Side-chain changes in a minibinder against a DUF6673 family protein

The binder covered a largely helical surface of a DUF6673 family protein from Fournierella sp., where hydrophobic side chains lay among charged ones beside a proline-containing loop. All structures and binding outcomes were computed rather than measured.

Target sequence: MLDIHGVQIDFDITCPQDLRRYRSAGEKMKSAAQDICEPPDGTASDEAFDQYVAFIETQCRLATDFIDEAFGEGVCDQLLGPKTSLEKLLDLCDEIGRAVEQQGSQLEIKLTRYKPNRTTRRAKV

Starting binder, 66 residues: DELERIIRRFARQIEELRKRFDSFSDDDDEEEVRALYAKIIILESLKLFYFARDRMDEEIERVIDI

Folding the sequences together gives this model.
């Protein structure tokens, strides 16, 4: 479980289903990200402004799809609401990443308790 | 690895735009300067987003290796 501003996200770094879900979402986003064009110049015309906005909307959709697929449907809506913001999606991704790191650290502490001997510790580089 | 390439691509684009931004004079159209700045901000945000993604991948790989 991850805790983001009191919202519980059902993600377990040792859960095979969660890892597969994360990987699938990640590969979809990486594949789509390779097609990202440069941001258009939004000042040239009304059409150029519309293309600039559409570019931002596309990036926000890629981020939202990743987060919701990897960490649970409705996560972005629950934490950020219906308003789309690239800055808030960045912040949410960073917060989730920190929570995943904390989960990994807690797992590492548990594993140390289950290792009565340091047979896996390396004394050299 | 794919994420690192994406991040580097954004970094190169940002560098090019920052050079143009630094060459701005007081005579330049304010709307053009604001548009350039907006592009830089969006690219910086995207770069940071993919950096956060890369950090998540690294953490999961670290835990698997424990």
């Amino acid at each position: 479980m991850l805790d983001i501003h009191g919202v519980q996200i059902d993600f377990d770094i040792t859960c095979p289903q969660d890892l597969r879900r994360y990987r699938s979402a990640g590969e979809k986003m990486k594949s789509a990200a390779q097609d990202i064009c440069e941001p258009p110049d939004g000042t040239a015309s009304d059409e150029a402004f519309d293309q600039y906005v559409a570019f931002i909307e596309t990036q926000c959709r890629l981020a939202t799809d990743f987060i919701d697929e990897a960490f649970g449907e409705g996560v972005c809506d629950q934490l950020l609401g219906p308003k789309t913001s690239l800055e808030k999606l960045l912040d949410l991704c960073d917060e989730i990443g920190r929570a995943v790191e904390q989960q990994g650290s807690q797992l590492e502490i548990k594993l140390t308790r289950y290792k009565p001997n340091r047979t896996t510790r390396r004394a050299k580089v | 690895d794919e994420l690192e390439r994406i991040i580097r691509r954004f970094a190169r684009q940002i560098e090019e735009l920052r050079k143009r931004f630094d060459s701005f004079s007081d005579d330049d159209d304010e709307e053009e300067v604001r548009a350039l700045y907006a592009k830089i901000i969006i690219l910086e945000s995207l770069k940071l987003f993919y950096f956060a993604r890369d950090r998540m991948d690294e953490e999961i790989e670290r835990v698997i290796d424990i």

The binder's second helix made most of the starting contacts, while its first helix lay near the target's Lys30, Ala33 and Ile36.

1. The Ile66 to Arg variant was predicted to bind less well. At the binder's tail, isoleucine had rested against the target's Glu108 and Leu111. Arginine formed a salt bridge with Glu108 but left Leu111, suggesting that the charge pair did not repay the lost hydrophobic contact.

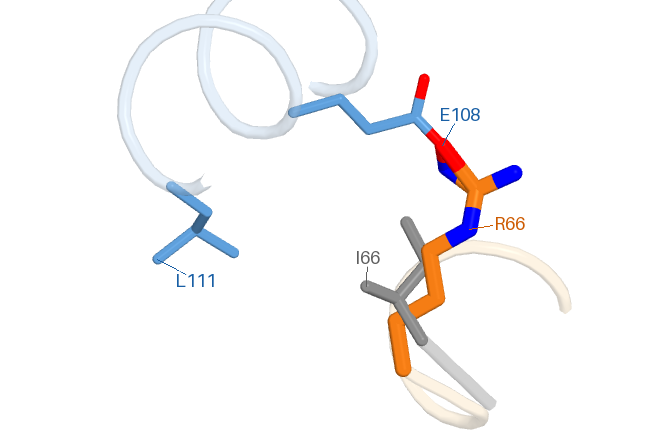
Ile66 to Arg beside the target's Glu108 and Leu111, with the old side chain gray, the new one orange and target residues blue. Only one of the repeated predictions is pictured each time, with dashes for its possible hydrogen bonds; the description keeps to bonds found in a majority of the models.

2. The binder was altered by Leu3 to Ala, and its modelled grip loosened. This first-helix leucine had leaned on the target's Lys30. The variant could not be placed reliably, but alanine was probably too short to cover the lysine's hydrocarbon stem.

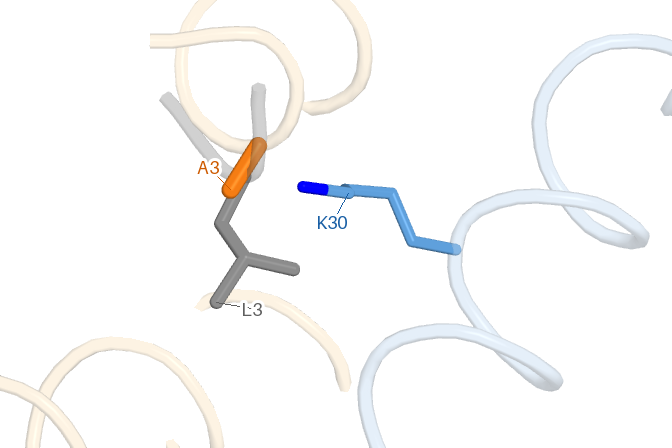
Leu3 to Ala beside the target's Lys30.

3. Introducing Arg9 to Leu kept predicted affinity about the same. The first helix gave up a hydrogen bond to the backbone of the target's Ala33 for packing against Ile36, Cys37 and Glu38. The trade appeared even, and the starting design was retained.

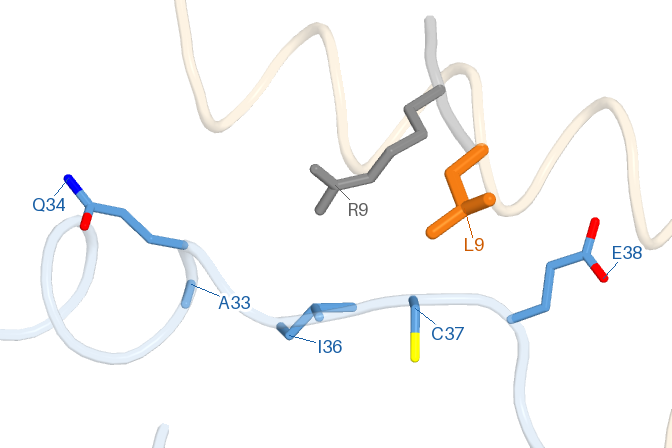
Arg9 to Leu near the target's Ala33, Ile36, Cys37 and Glu38.

4. Within the binder, the Phe49 to Ala change decreased computed affinity. From the second helix, the ring had reached the target's Met29, Ala63, Leu90 and Cys93. No dependable arrangement emerged for the variant, though a methyl group would presumably leave this hydrophobic pocket unfilled.

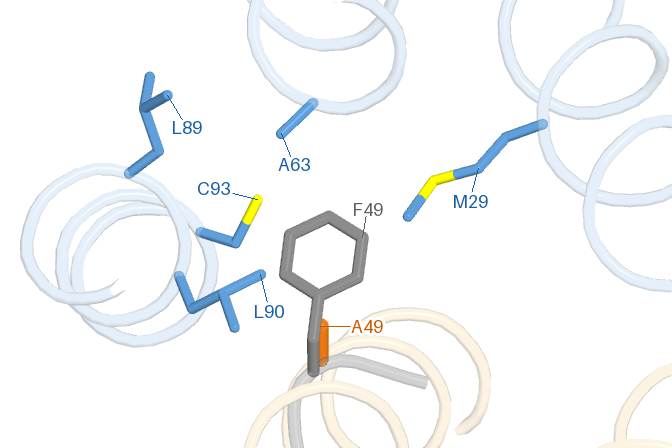
Phe49 to Ala among the target's Met29, Ala63, Leu90 and Cys93.

5. With Phe49 to Tyr, Asp57 to Asn and Ile66 to Val, the binder was expected to bind far less readily. The original residues had respectively occupied the pocket, hydrogen-bonded to the target's Tyr22, and touched its Glu108 and Leu111. Burying a hydroxyl may have been costly, but the new geometry was uncertain and no single change could be blamed.

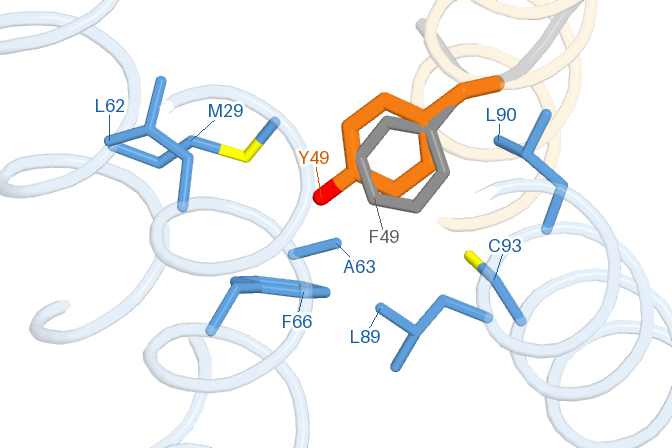
Phe49 to Tyr among the target's Met29, Ala63, Phe66 and Leu90.

6. Were the binder to take on Ala35 to Gln, Lys39 to Leu and Ile60 to Thr, the predicted result would be a large loss of binding. Ala35 and Lys39 had met the target's loop at Thr43, Pro39 and Asp41, while Ile60 had met its Ile13 and Tyr22. Disturbing both ends of the second helix may have been too much, although no trustworthy structure was available to show it.

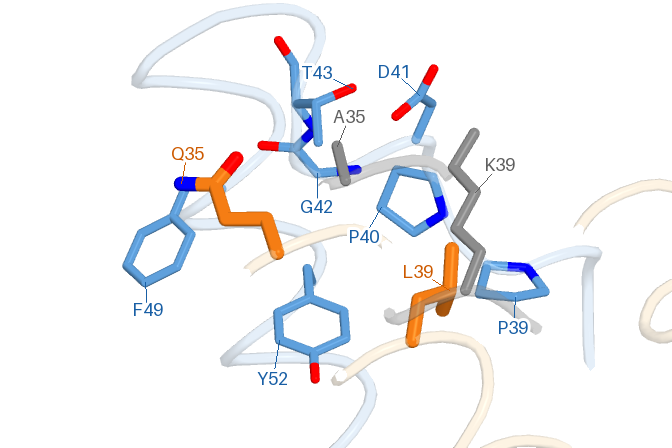
Lys39 to Leu and Ala35 to Gln near the target's Pro39, Asp41 and Thr43.

7. In predicted binding, the Ser45 to Asp variant was improved. Both side chains touched the target's Leu86, so that contact did not explain the gain. Elsewhere, binder Lys39 gained a salt bridge to target Glu38 and binder Phe49 reached target Leu89, perhaps reflecting a small shift in seating. This became the best design so far.

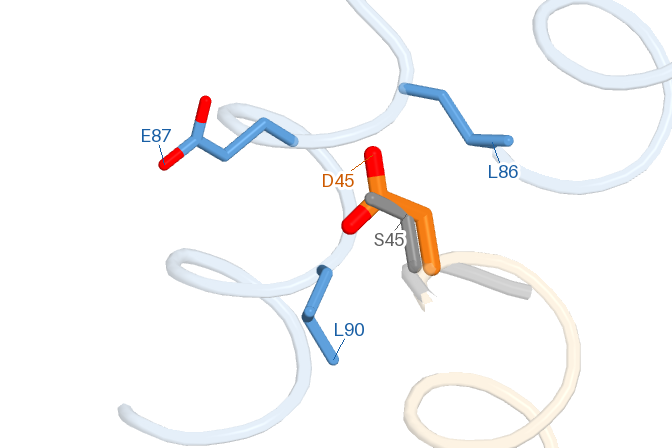
Ser45 to Asp beside the target's Leu86, Glu87 and Leu90.

8. The binder was altered by Ala52 to Ile, Ile60 to Val and Glu61 to Asp, and its computed grip tightened. Alanine had only grazed the target's Cys93, whereas isoleucine lay against Leu90, Cys93 and Asp94. Valine kept the target's Tyr22 but lost Ile13 and Leu19. Asp61 formed a salt bridge with target Arg23, where glutamate had lacked a steady partner. Added packing and charge pairing could both have helped, and all three changes were carried forward together.

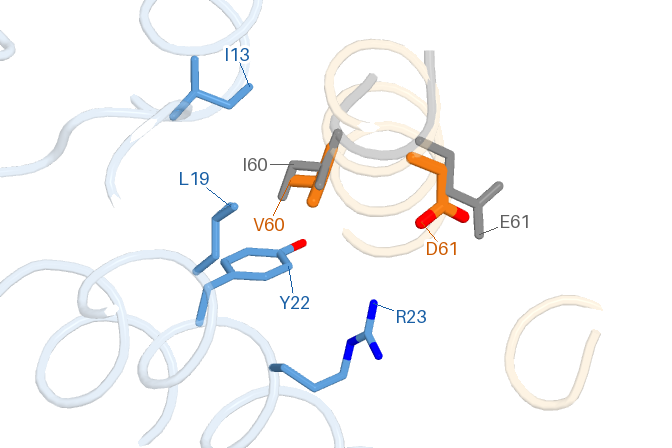
Ile60 to Val and Glu61 to Asp near the target's Ile13, Leu19, Tyr22 and Arg23.

9. Introducing Arg53 to Met raised predicted affinity. This second-helix position stayed against the target's Met29 and Phe66, and its backbone gained a hydrogen bond to Tyr22. Methionine probably suited these nonpolar neighbours because it offered reach without a charge to bury. The change joined the best design so far.

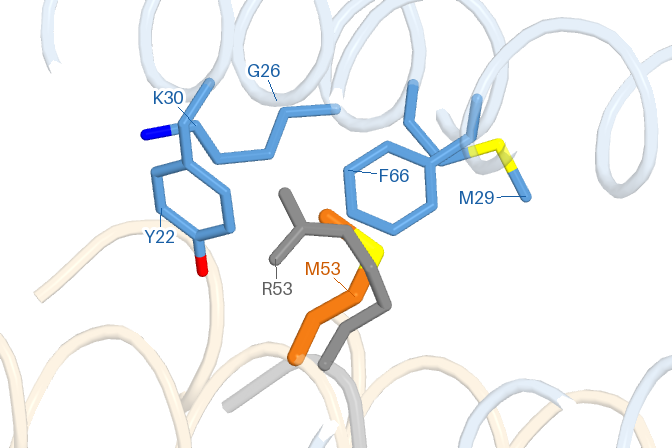
Arg53 to Met among the target's Tyr22, Met29 and Phe66.

10. Within the first helix, the Glu2 to Val change sharply decreased modelled affinity. Valine removed a like-charge approach to the target's Glu27, kept contact with Lys30 and added Gln34, none of which explained the loss. The helix may have shifted, since binder Ile6, Arg9 and Phe10 lost contacts with target Lys30, Ala33 and Ile36, respectively.

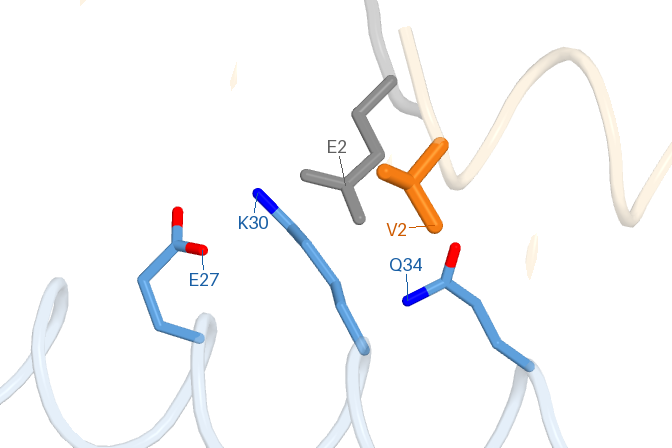
Glu2 to Val near the target's Glu27, Lys30 and Gln34.

11. With Phe49 to Val, the binder was expected to bind far less readily. The ring had spanned the target's Met29, Ala63, Phe66, Leu90 and Cys93, but valine reached only Leu90. As with alanine, hydrophobic character seemed insufficient without the size to fill the pocket.

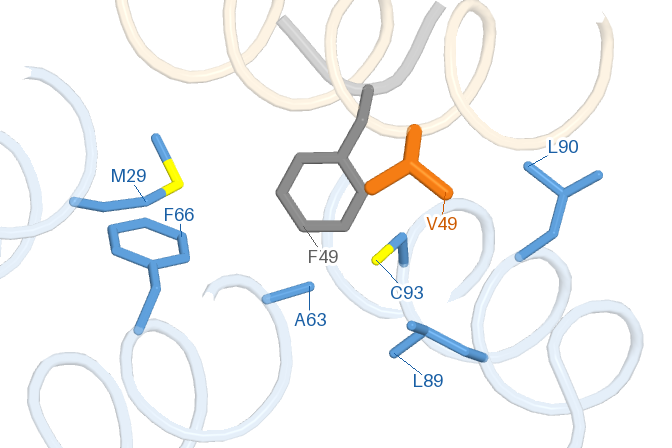
Phe49 to Val among the target's Met29, Ala63, Phe66, Leu90 and Cys93.

12. Were the binder to take on Leu3 to Phe, predicted binding would hardly move. Phenylalanine covered the target's Lys30 as leucine had. Taken with the alanine variant, this suggested a need for bulk with some freedom of shape. Leucine was retained.

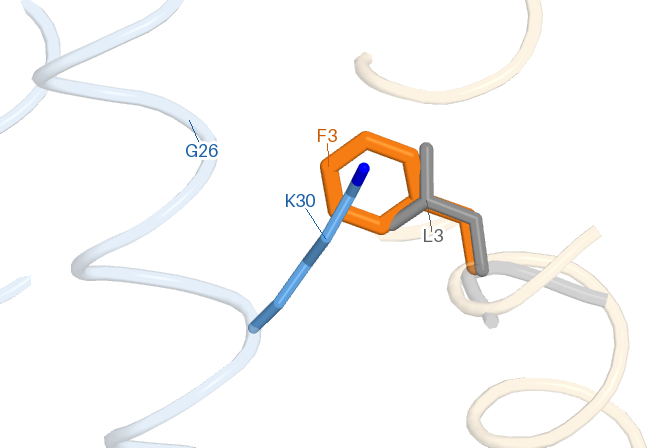
Leu3 to Phe beside the target's Gly26 and Lys30.

13. The variant combining Ala35 to Phe, Phe49 to Met and Glu59 to Gly was greatly impaired in computed binding. Phe35 extended a faint contact with the target's Thr43 into packing with Thr43, Ala44 and Ala48. Met49 gained target Leu89 but lost Met29, Phe66 and Cys93, and Gly59 gave up target Val100 and Glu101. Poorer pocket filling and glycine's low helix propensity were both plausible causes.

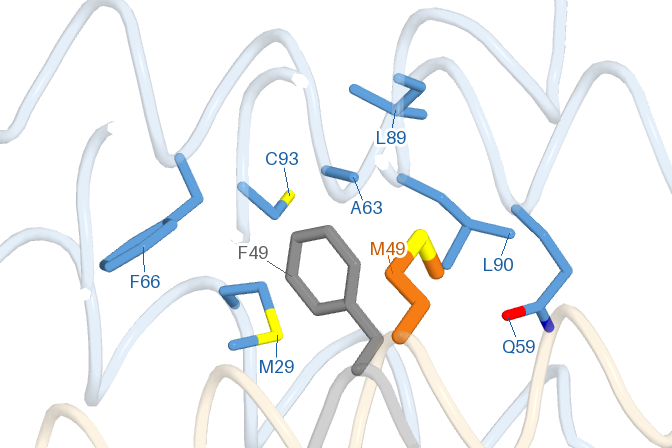
Phe49 to Met among the target's Met29, Ala63, Phe66, Leu89 and Leu90.

14. The binder was altered by Phe10 to Lys, and its predicted grip loosened. The first-helix ring had sat against the target's Ile36, whereas lysine merely brushed Ile36 and Cys37. A flexible, charged side chain was probably a poor cover for this nonpolar spot.

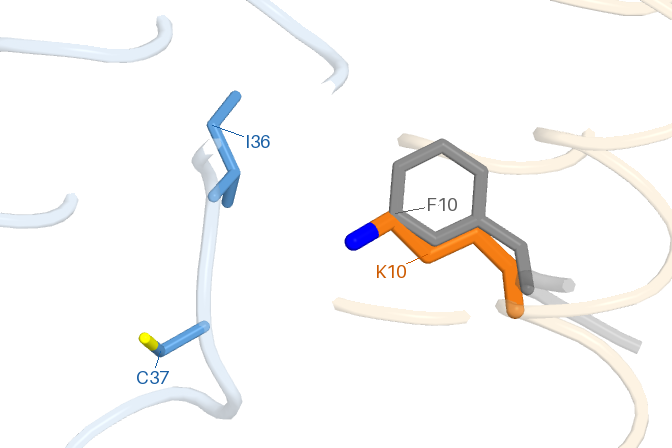
Phe10 to Lys beside the target's Ile36 and Cys37.

15. Introducing Asp45 to Arg, Met53 to Gln and Met56 to Asp greatly lowered expected affinity. Arg45 formed a salt bridge with the target's Glu87 but left Leu86, and Gln53 kept its packing but lost the backbone hydrogen bond to target Tyr22. Asp56 retained target Gly97 while losing Tyr22, Phe66 and Phe71. A charge in that aromatic patch was a likely cost, though it was not tested alone.

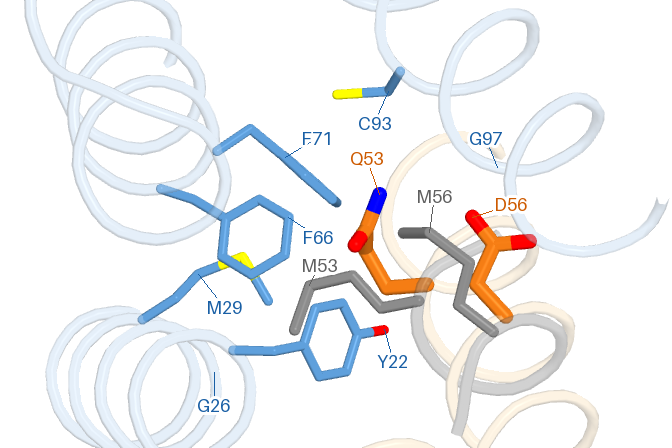
Met53 to Gln and Met56 to Asp near the target's Tyr22, Met29, Phe66, Phe71 and Gly97.

16. Within the binder, the Asp45 to Thr change left modelled affinity about the same. Threonine kept the target's Leu86 and Leu90, shedding both the contact and the like-charge approach to Glu87. Negative charge therefore seemed unnecessary here, although aspartate was retained.

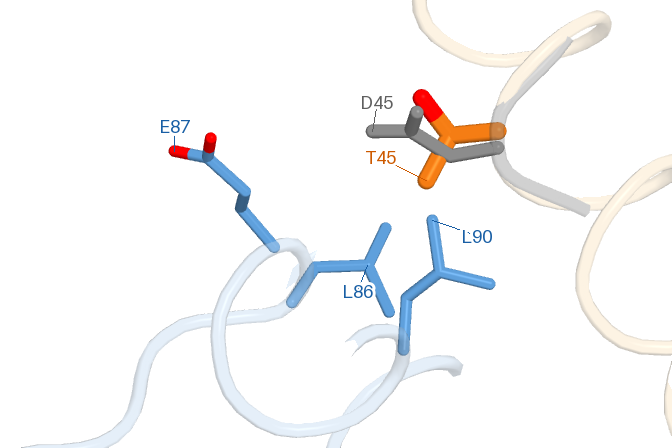
Asp45 to Thr beside the target's Leu86, Glu87 and Leu90.

The best design overall was variant 9, predicted to bind far better than the start. It carried Ser45 to Asp, Ala52 to Ile, Arg53 to Met, Ile60 to Val and Glu61 to Asp.

Final binder: DELERIIRRFARQIEELRKRFDSFSDDDDEEEVRALYAKIIILEDLKLFYFIMDRMDEEVDRVIDI

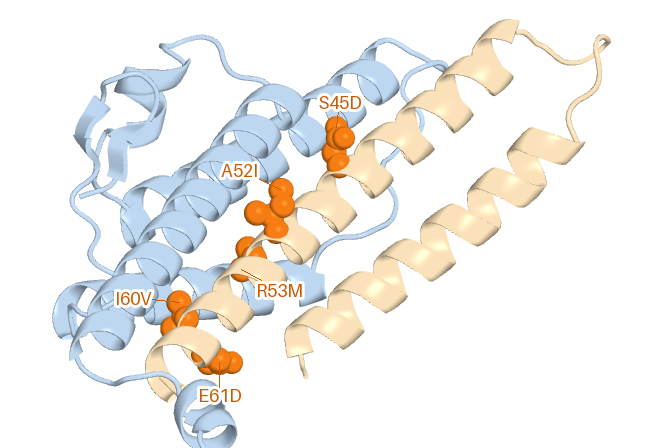
The final complex, with the target pale blue, the binder pale orange and side chains that differ from the start as orange spheres.

The predictions favored a hydrophobic face on the binder's second helix: Phe49 in the pocket between target Met29 and Leu90, Met53 against target Met29 and Phe66, and Met56 among the target's aromatic rings. Ile52, beside target Cys93, was favored as part of a group. Around this core, the final model paired binder Lys39, Arg55 and Arg62 with target acids, and binder Asp57 with target Tyr22. Binder position 45 accepted aspartate or threonine.

On the first helix, the predictions favored Glu2 over valine, leucine or phenylalanine at position 3, and Phe10 against target Ile36. They argued against shrinking binder Phe49 or Leu3, and against charged side chains at binder positions 10, 53 and 66, even where a salt bridge was gained.